# Minibinder edits against a Devosiaceae histidine kinase

The target was a histidine kinase from Devosiaceae, possibly a single domain of it.

Target sequence: MKPVTLPHPLYVQARGHLEQAIAVLSREPDAAPLIRLLDEAIDIAIELAHLPPSDITILRLTPSDEVRDKTGQE

Starting binder: MPSFLDILAEIAKMGDEKEAERYGEEAIKDMKPSIQKALKEVFRDALSAGPEFGEVLEDIILLRRLRAARAAS

Here is the predicted structure of the unmutated complex.
Amino acid sequence: MKPVTLPHPLYVQARGHLEQAIAVLSREPDAAPLIRLLDEAIDIAIELAHLPPSDITILRLTPSDEVRDKTGQE
Amino acid sequence: MPSFLDILAEIAKMGDEKEAERYGEEAIKDMKPSIQKALKEVFRDALSAGPEFGEVLEDIILLRRLRAARAAS
Repeated sequence: MKPVTLPHPLYVQARGHLEQAIAVLSREPDAAPLIRLLDEAIDIAIELAHLPPSDITILRLTPSDEVRDKTGQE
Repeated sequence: MPSFLDILAEIAKMGDEKEAERYGEEAIKDMKPSIQKALKEVFRDALSAGPEFGEVLEDIILLRRLRAARAAS
């Protein structure tokens, strides 16, 4: 059975750009840390592609965790 | 802590090719020349993809950051 909703096309397009970046970097052994980061970004892009737009809006409105730190706690 | 994803998002959202090129070159200047050459191609594609790609990258960065915060608790 196919999913009821199709993935959001902007996130699918972003995956394509991230995959292209990995392809360009694949020939460089020293680029492995960059490739791992890009792979993680792809996994997240796929998850975002399946979220309802309201959840994306909520994500974008959420303050970063660093904003909560007004105390200067180490 | 700026990551490589932060650099890509910045470049994609810049409206000025010269500014984006300068920013990208500064960010990678200490890397091996072969990696710099590859990253210049990556940066050019990101700039061409435009601000919509940059917005997606920011969403990725936010979710990644939220997950890191939850894993630490």

All structures and effects on binding were computed predictions, and none was measured.

Round 1. Ser3Gln, Leu8Lys and Val56Phe, made in the starting design, gave much lower predicted affinity. No reliable bound arrangement emerged, so the new contacts were unknown. In the parent, Val56 in helix 4 lay against target Leu10, Tyr11 and Ala14, Leu8 in helix 1 grazed target Leu38, and Ser3 had no stable contact. Crowding by the ring or a charge in nonpolar surroundings could have been responsible. The starting design remained the parent.

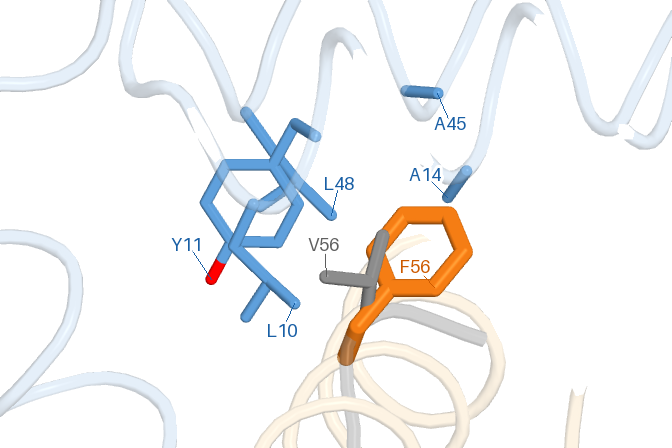
Val56Phe, with the old side chain in gray, the new one in orange, and target Leu10, Tyr11, Ala14, Ala45 and Leu48 in blue. Throughout, dashed lines are the polar contacts of just the one model drawn; some don't hold up in repeat predictions, and the text doesn't count them.

Round 2. Ser34Ala, Leu39Phe and Asp59Ser were together predicted to be deleterious and were dropped. In helix 4, Ser59 preserved the hydrogen bond to target Tyr11 but lost the aspartate's salt bridge to target Arg60. In helix 3, Ala34 gave up a hydrogen bond to target Glu28, while Phe39 covered target Leu25 and Leu34 as leucine had. The lost polar interactions were the likelier cause.

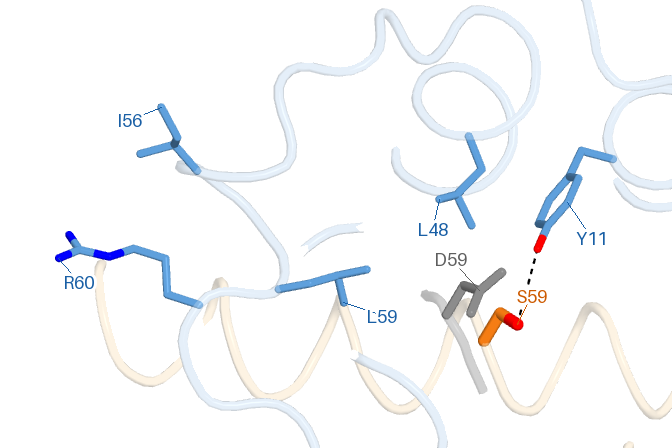
Asp59Ser with target Tyr11, Leu59 and Arg60.

Round 3. Leu39Phe, Leu63Met and Ala69Tyr left predicted affinity about the same, and the parent stayed. Phe39 again met the same target leucines. In helix 4, Met63 retained target Ile44 but lost target Leu48, while Tyr69 reached target Val67 from a previously unengaged position. Small packing gains and losses may have cancelled. The result also made Phe39 a less likely cause of the decline in round 2.

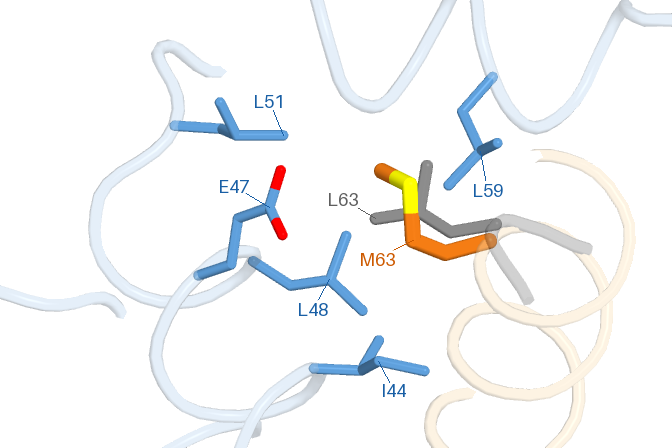
Leu63Met with target Ile44, Leu48 and Leu59.

Round 4. The combination of Asp45Ala, Ala49Asn and Glu52Leu was predicted to be neutral and was not kept. Ala45 lost the hydrogen bond to target His17, but Asn49, one turn along helix 3, formed its own and may have compensated. Leu52 rested on target Leu10 as glutamate had, suggesting that this contact did not need a charge.

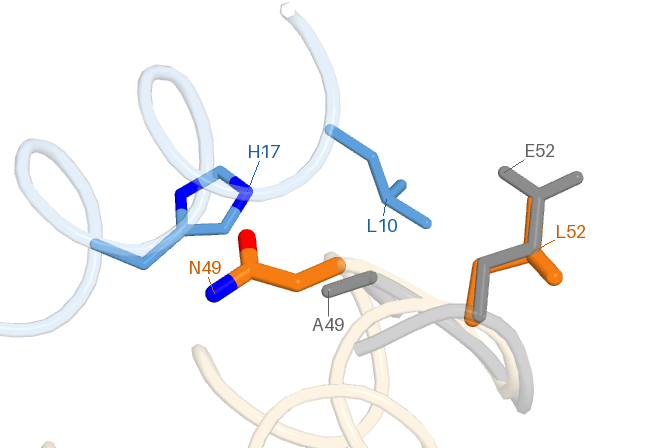
Ala49Asn and Glu52Leu with target Leu10 and His17.

Round 5. With Glu41Tyr, Phe53Glu and Leu62Tyr, predicted affinity was lower, so the parent was retained. Phe53 in helix 4 had covered target Ala14, His17 and Leu18. Glutamate hydrogen-bonded to target Gln13 and His17 but no longer reached the leucine. Tyr41 lost contact with target Val24, whereas Tyr62 added target Ser64 and a hydrogen bond to the backbone of target Thr62. The new polar bonds probably did not repay the lost hydrophobic packing.

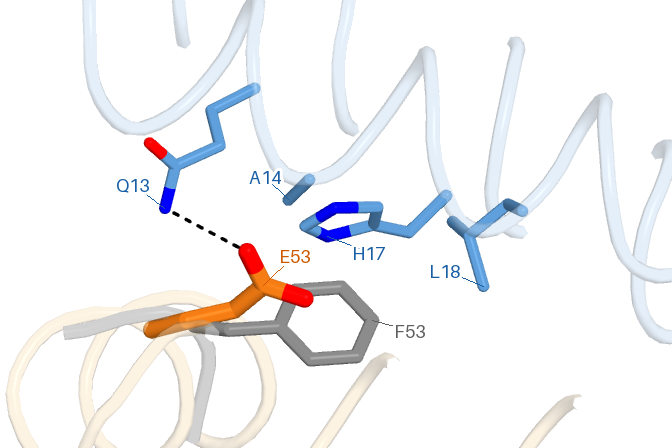
Phe53Glu with target Gln13, Ala14, His17 and Leu18.

Round 6. Phe4Ile, Ile35Phe and Leu39Ile were predicted to be neutral as a set and were not adopted. Ile4 kept target Leu34 and Leu38 and added target Leu37. The larger Phe35 extended beyond target Glu28 and Asp30 to target Ala31 and Leu34, while Ile39 only skimmed target Leu25 and Leu34. The binder's Ser34 and Asp45 also lost their hydrogen bonds, so the extra packing may merely have offset these losses.

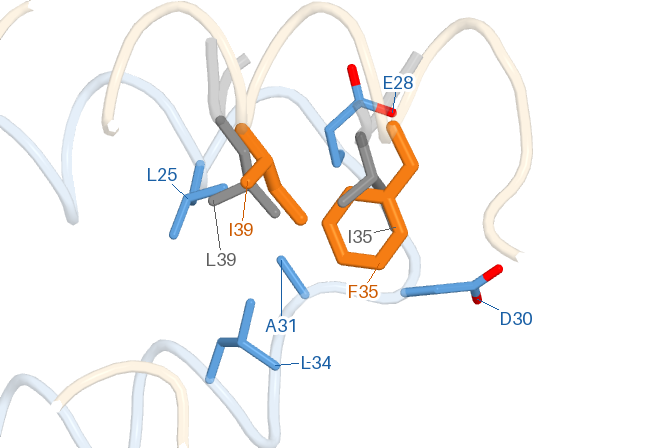
Ile35Phe and Leu39Ile with target Leu25, Glu28, Ala31 and Leu34.

Round 7. Leu5Glu, Ser34Gly and Ile35His lowered predicted affinity sharply and were discarded. Leu5 in helix 1 had sat against target Leu37 and Ala41, but glutamate kept only a faint contact with the leucine. Gly34 lost the hydrogen bond to target Glu28, His35 traded target Asp30 for target Leu25, Ala31 and Leu34, and other helix 3 contacts changed. Both a carboxylate facing a nonpolar patch and a displaced helix were plausible causes.

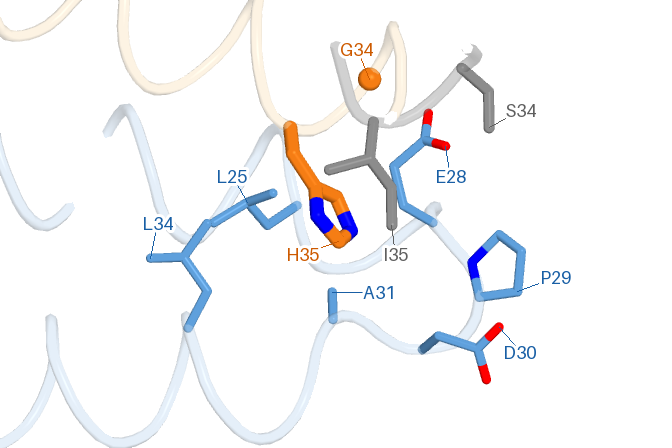
Ile35His and Ser34Gly with target Leu25, Glu28, Asp30 and Leu34.

Round 8. Leu5Lys, Leu63Asp and Leu66Ile were predicted to be strongly deleterious, leaving the parent in place. The binder could not be positioned on the target with confidence. Leu5 had contacted target Leu37 and Ala41, and Leu63 target Ile44 and Leu48, whereas Leu66 had only brushed target Leu59. Burying a charge is costly because it must shed water, so the two charged replacements were the main suspects.

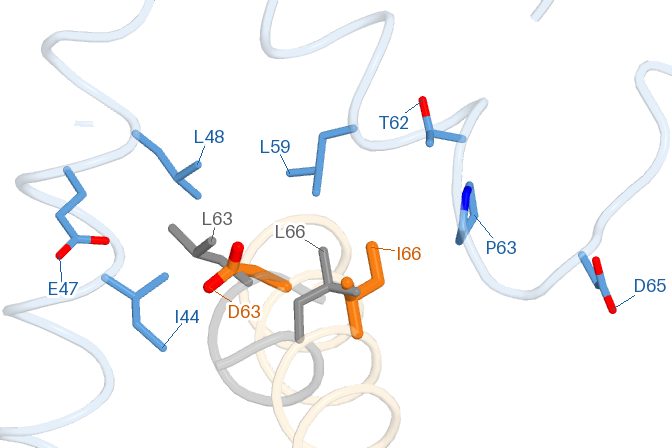
Leu63Asp and Leu66Ile with target Ile44, Glu47, Leu48 and Leu59.

Round 9. After Ile35Met, Asp59Tyr and Arg64Leu, predicted affinity was essentially unchanged, and the edits were set aside. Met35 added target Ala31. Tyr59 left target Tyr11 and Arg60 for target Leu48. Leu64 lost the salt bridge to target Glu40 but lay against that residue and target Ala41 and Ile44. New nonpolar contact may have made up for the missing salt bridges.

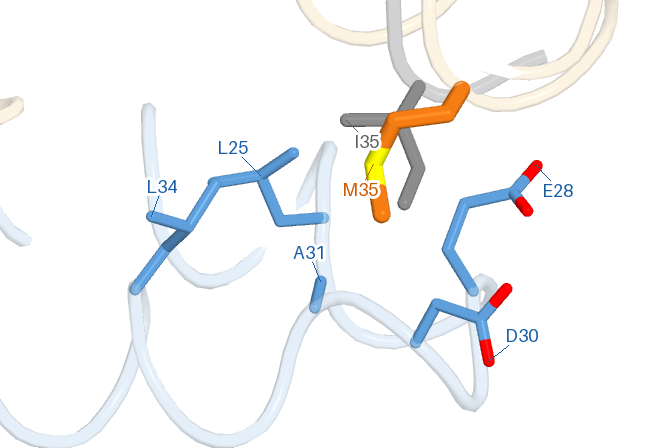
Ile35Met with target Glu28, Asp30 and Ala31.

Round 10. Phe4Leu, Asp45Asn and Val56Ala gave higher predicted affinity, and this design became the parent. Leu4 held the same target residues as phenylalanine, Leu34 and Leu38. Asn45 exchanged a hydrogen bond to target His17 for contact with target Gln20. Ala56 kept target Leu10 and Tyr11 but released target Ala14. Elsewhere, binder Ile35 gained target Ala31, and binder Val42 gained target Leu25. Smaller side chains may have let the helices settle more closely, although no single edit could be credited.

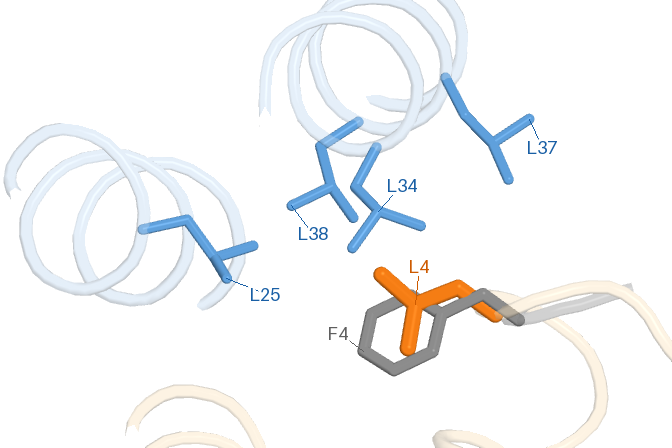
Phe4Leu with target Leu25, Leu34, Leu37 and Leu38.

Round 11. Ser34Gly, Leu62Ala and Ala68Arg were predicted to be neutral relative to the new parent, which was kept. Ser34 by now made only a glancing contact with target Glu28, as did glycine. Ala62 still reached target Leu59, so the longer leucine appeared dispensable. Arg68 formed a new salt bridge with target Glu40, with no net benefit to the set. Binder Ile60 gained target Leu48, while binder Val42 lost target Leu25.

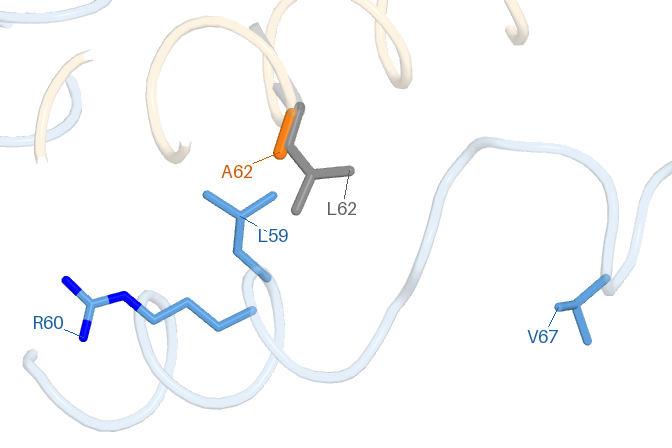
Leu62Ala with target Leu59, Arg60 and Val67.

Round 12. Leu8Met, Ser34Gly and Lys37Arg produced about the same predicted affinity as the parent and were not carried forward. Met8 approached target Leu18 and Ala21 as well as Leu38, all only lightly, and Gly34 stayed marginal. Arg37 formed a salt bridge with target Glu28 where lysine had no steady partner. Ion pairs exposed to water often contribute little, which may have applied here.

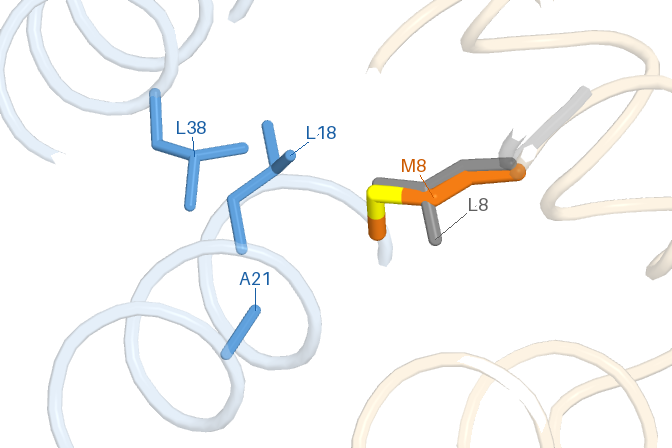
Leu8Met with target Leu18, Ala21 and Leu38.

Round 13. With Ala56Phe, Asp59Ala and Leu66Arg, predicted affinity was far lower, and the parent stood. Phe56 spread beyond target Leu10 and Tyr11 to target Ala14, Ala45 and Leu48, yet binder Ile35 and Val42 lost contacts along helix 3. Ala59 gave up the bonds to target Tyr11 and Arg60, and Arg66 leaned on target Leu59. In keeping with round 1, the ring may have wedged the surfaces apart, though its effect could not be separated from the loss of Asp59.

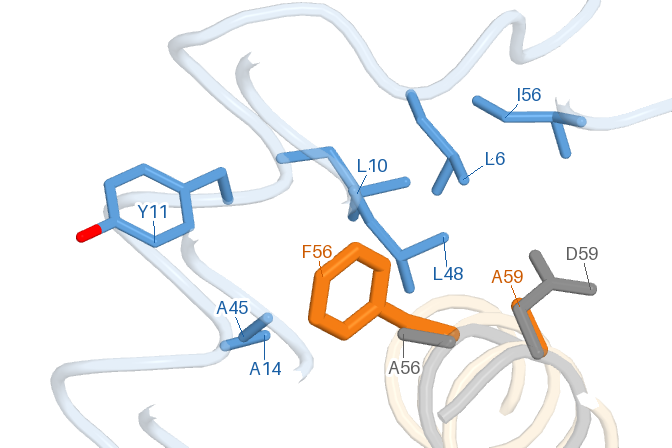
Ala56Phe and Asp59Ala with target Leu10, Tyr11, Ala14 and Leu48.

Round 14. Ile35Arg, Ala38Tyr and Arg67Leu were predicted to be neutral overall and were not retained. Arg35 replaced packing against target Glu28, Asp30 and Ala31 with a salt bridge and a backbone hydrogen bond to target Asp30. Tyr38 lay across target Val24, Arg27 and Glu28, a surface alanine had hardly reached. Leu67 lost the salt bridge to target Glu47, possibly cancelling a gain along helix 3.

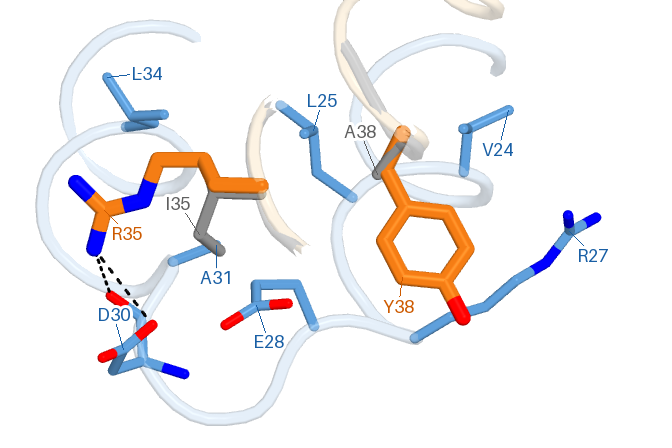
Ile35Arg and Ala38Tyr with target Val24, Arg27, Glu28 and Asp30.

Round 15. Lys32Ser, Ser34Gly and Ala56Val lowered predicted affinity and were rejected. In the loop before helix 3, Ser32 made a hydrogen bond to target Asp30 in place of lysine's salt bridge. Val56 regained target Ala14, while binder Val42 lost target Leu25. Gly34 still only grazed target Glu28 and had appeared in neutral sets, so the lost charge or the restored bulk at position 56 seemed more likely to matter.

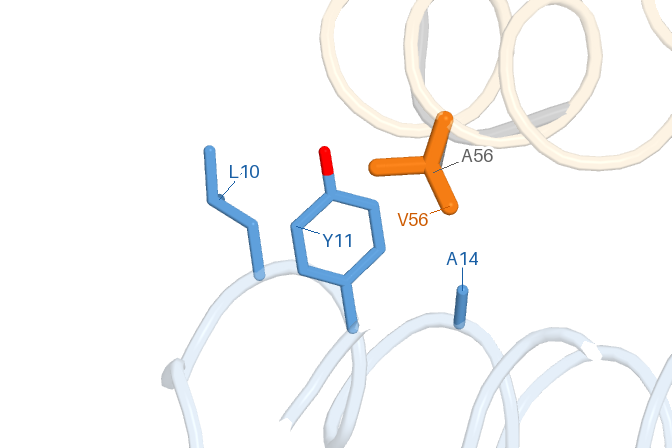
Ala56Val with target Leu10, Tyr11 and Ala14.

Round 16. Met1Ser, Ser34Gly and Leu62Ala were predicted to be beneficial, and all three passed into the parent. Neither Met1 nor Ser1 had a stable target contact, Gly34 remained at the edge of target Glu28, and Ala62 kept target Leu59. As in round 11, binder Ile60 gained target Leu48 and binder Val42 lost target Leu25. That neutral design differed only in having Met1 and Arg68, and the contacts did not explain why this one fared better.

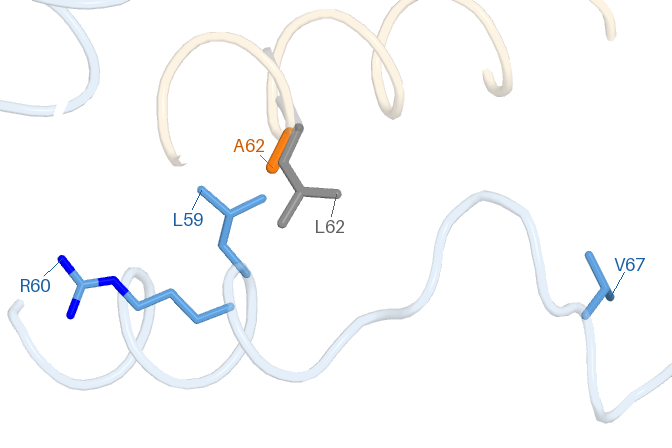
Leu62Ala beside target Leu59, Arg60 and Val67.

Round 17. Ala49Glu, Glu52Arg and Asp59Met resulted in lower predicted affinity and were dropped. Glu49 added a hydrogen bond to target His17, and Arg52 still rested on target Leu10. Met59 lay against target Tyr11, Leu59 and Arg60 but lacked the aspartate's hydrogen bond and salt bridge. Binder Asn45, Ile60 and Ala62 also lost contacts. Together with rounds 2 and 13, this suggested that Asp59 was useful, although the set in round 9 had tolerated its loss.

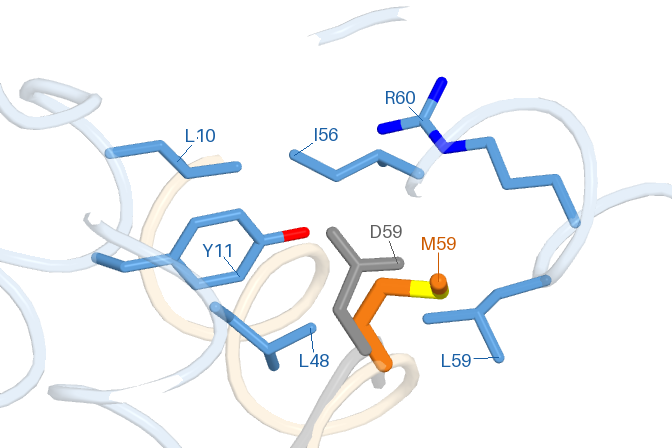
Asp59Met with target Tyr11, Leu59 and Arg60.

Round 18. Ala49Arg, Leu57Phe and Arg67Lys were predicted to be strongly deleterious, and the parent was unchanged. The local contacts offered little explanation: Arg49 hydrogen-bonded to target His17, Phe57 met target Leu18 more fully than leucine had, and Lys67 kept the salt bridge to target Glu47. Farther away, binder Ile35, Leu39 and Glu41 lost interactions with target Ala31, Leu34 and Arg27, respectively. The added bulk may have shifted helix 3.

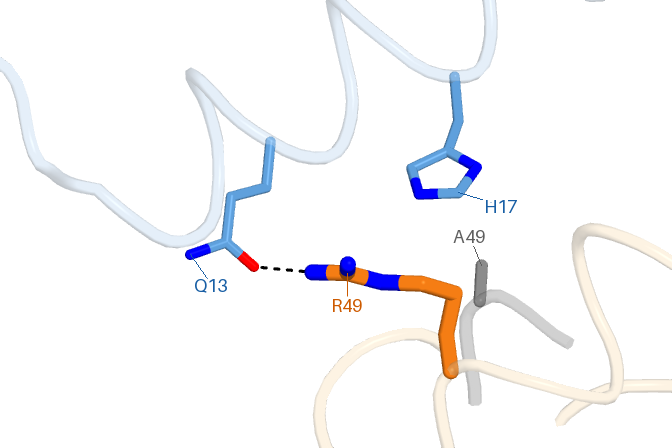
Ala49Arg with target Gln13 and His17.

The best design came from round 16 and carried Met1Ser, Phe4Leu, Ser34Gly, Asp45Asn, Val56Ala and Leu62Ala. Its predicted affinity was much higher than that of the starting design, and its interface was modelled with confidence.

Final binder: SPSLLDILAEIAKMGDEKEAERYGEEAIKDMKPGIQKALKEVFRNALSAGPEFGEALEDIIALRRLRAARAAS

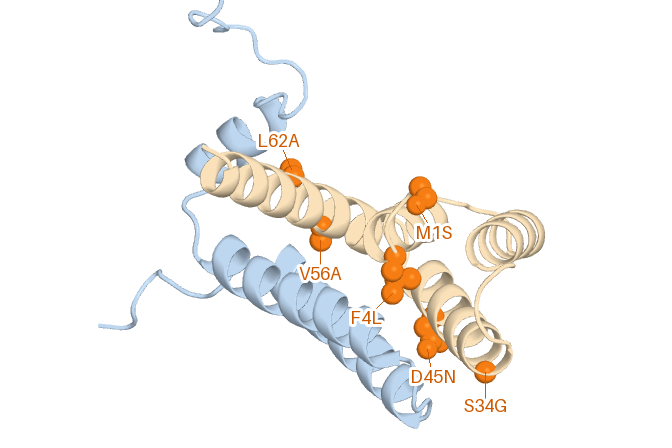
The final complex, with the target in pale blue, the binder in pale orange, and side chains that differ from the start as orange spheres.

The predictions favored a binder with a hydrophobic face made from three helices. Leu4 and Leu5 in helix 1 covered target Leu34, Leu37, Leu38 and Ala41. Ile35, Leu39 and Val42 in helix 3 covered target Ala21, Val24, Leu25, Ala31 and Leu34. In helix 4, the aromatic Phe53 met target Ala14, His17 and Leu18, while the aliphatic Ile60 and Leu63 met target Ile44 and Leu48. A small residue was favored at binder position 56, opposite target Leu10 and Tyr11, and alanine sufficed at binder position 62.

Around this face, the favored design had complementary charges: binder Asp59 against target Arg60 and Tyr11, and binder Lys32, Arg64 and Arg67 against target Asp30, Glu40 and Glu47, respectively. Binder Glu41 and Glu55 also paired with target Arg27 and Arg60. Each of the two binder arginines was replaced in a neutral set, and added salt bridges brought no evident gain.

The predictions argued against charges at binder positions 5, 53 and 63 and possibly 8, phenylalanine at 56, and added bulk at 49 and 57 together. Removing Asp59 usually accompanied lower predicted affinity, and a side chain that touched more of the target did not reliably help. Because edits were always made in groups, these preferences for individual positions remained inferences.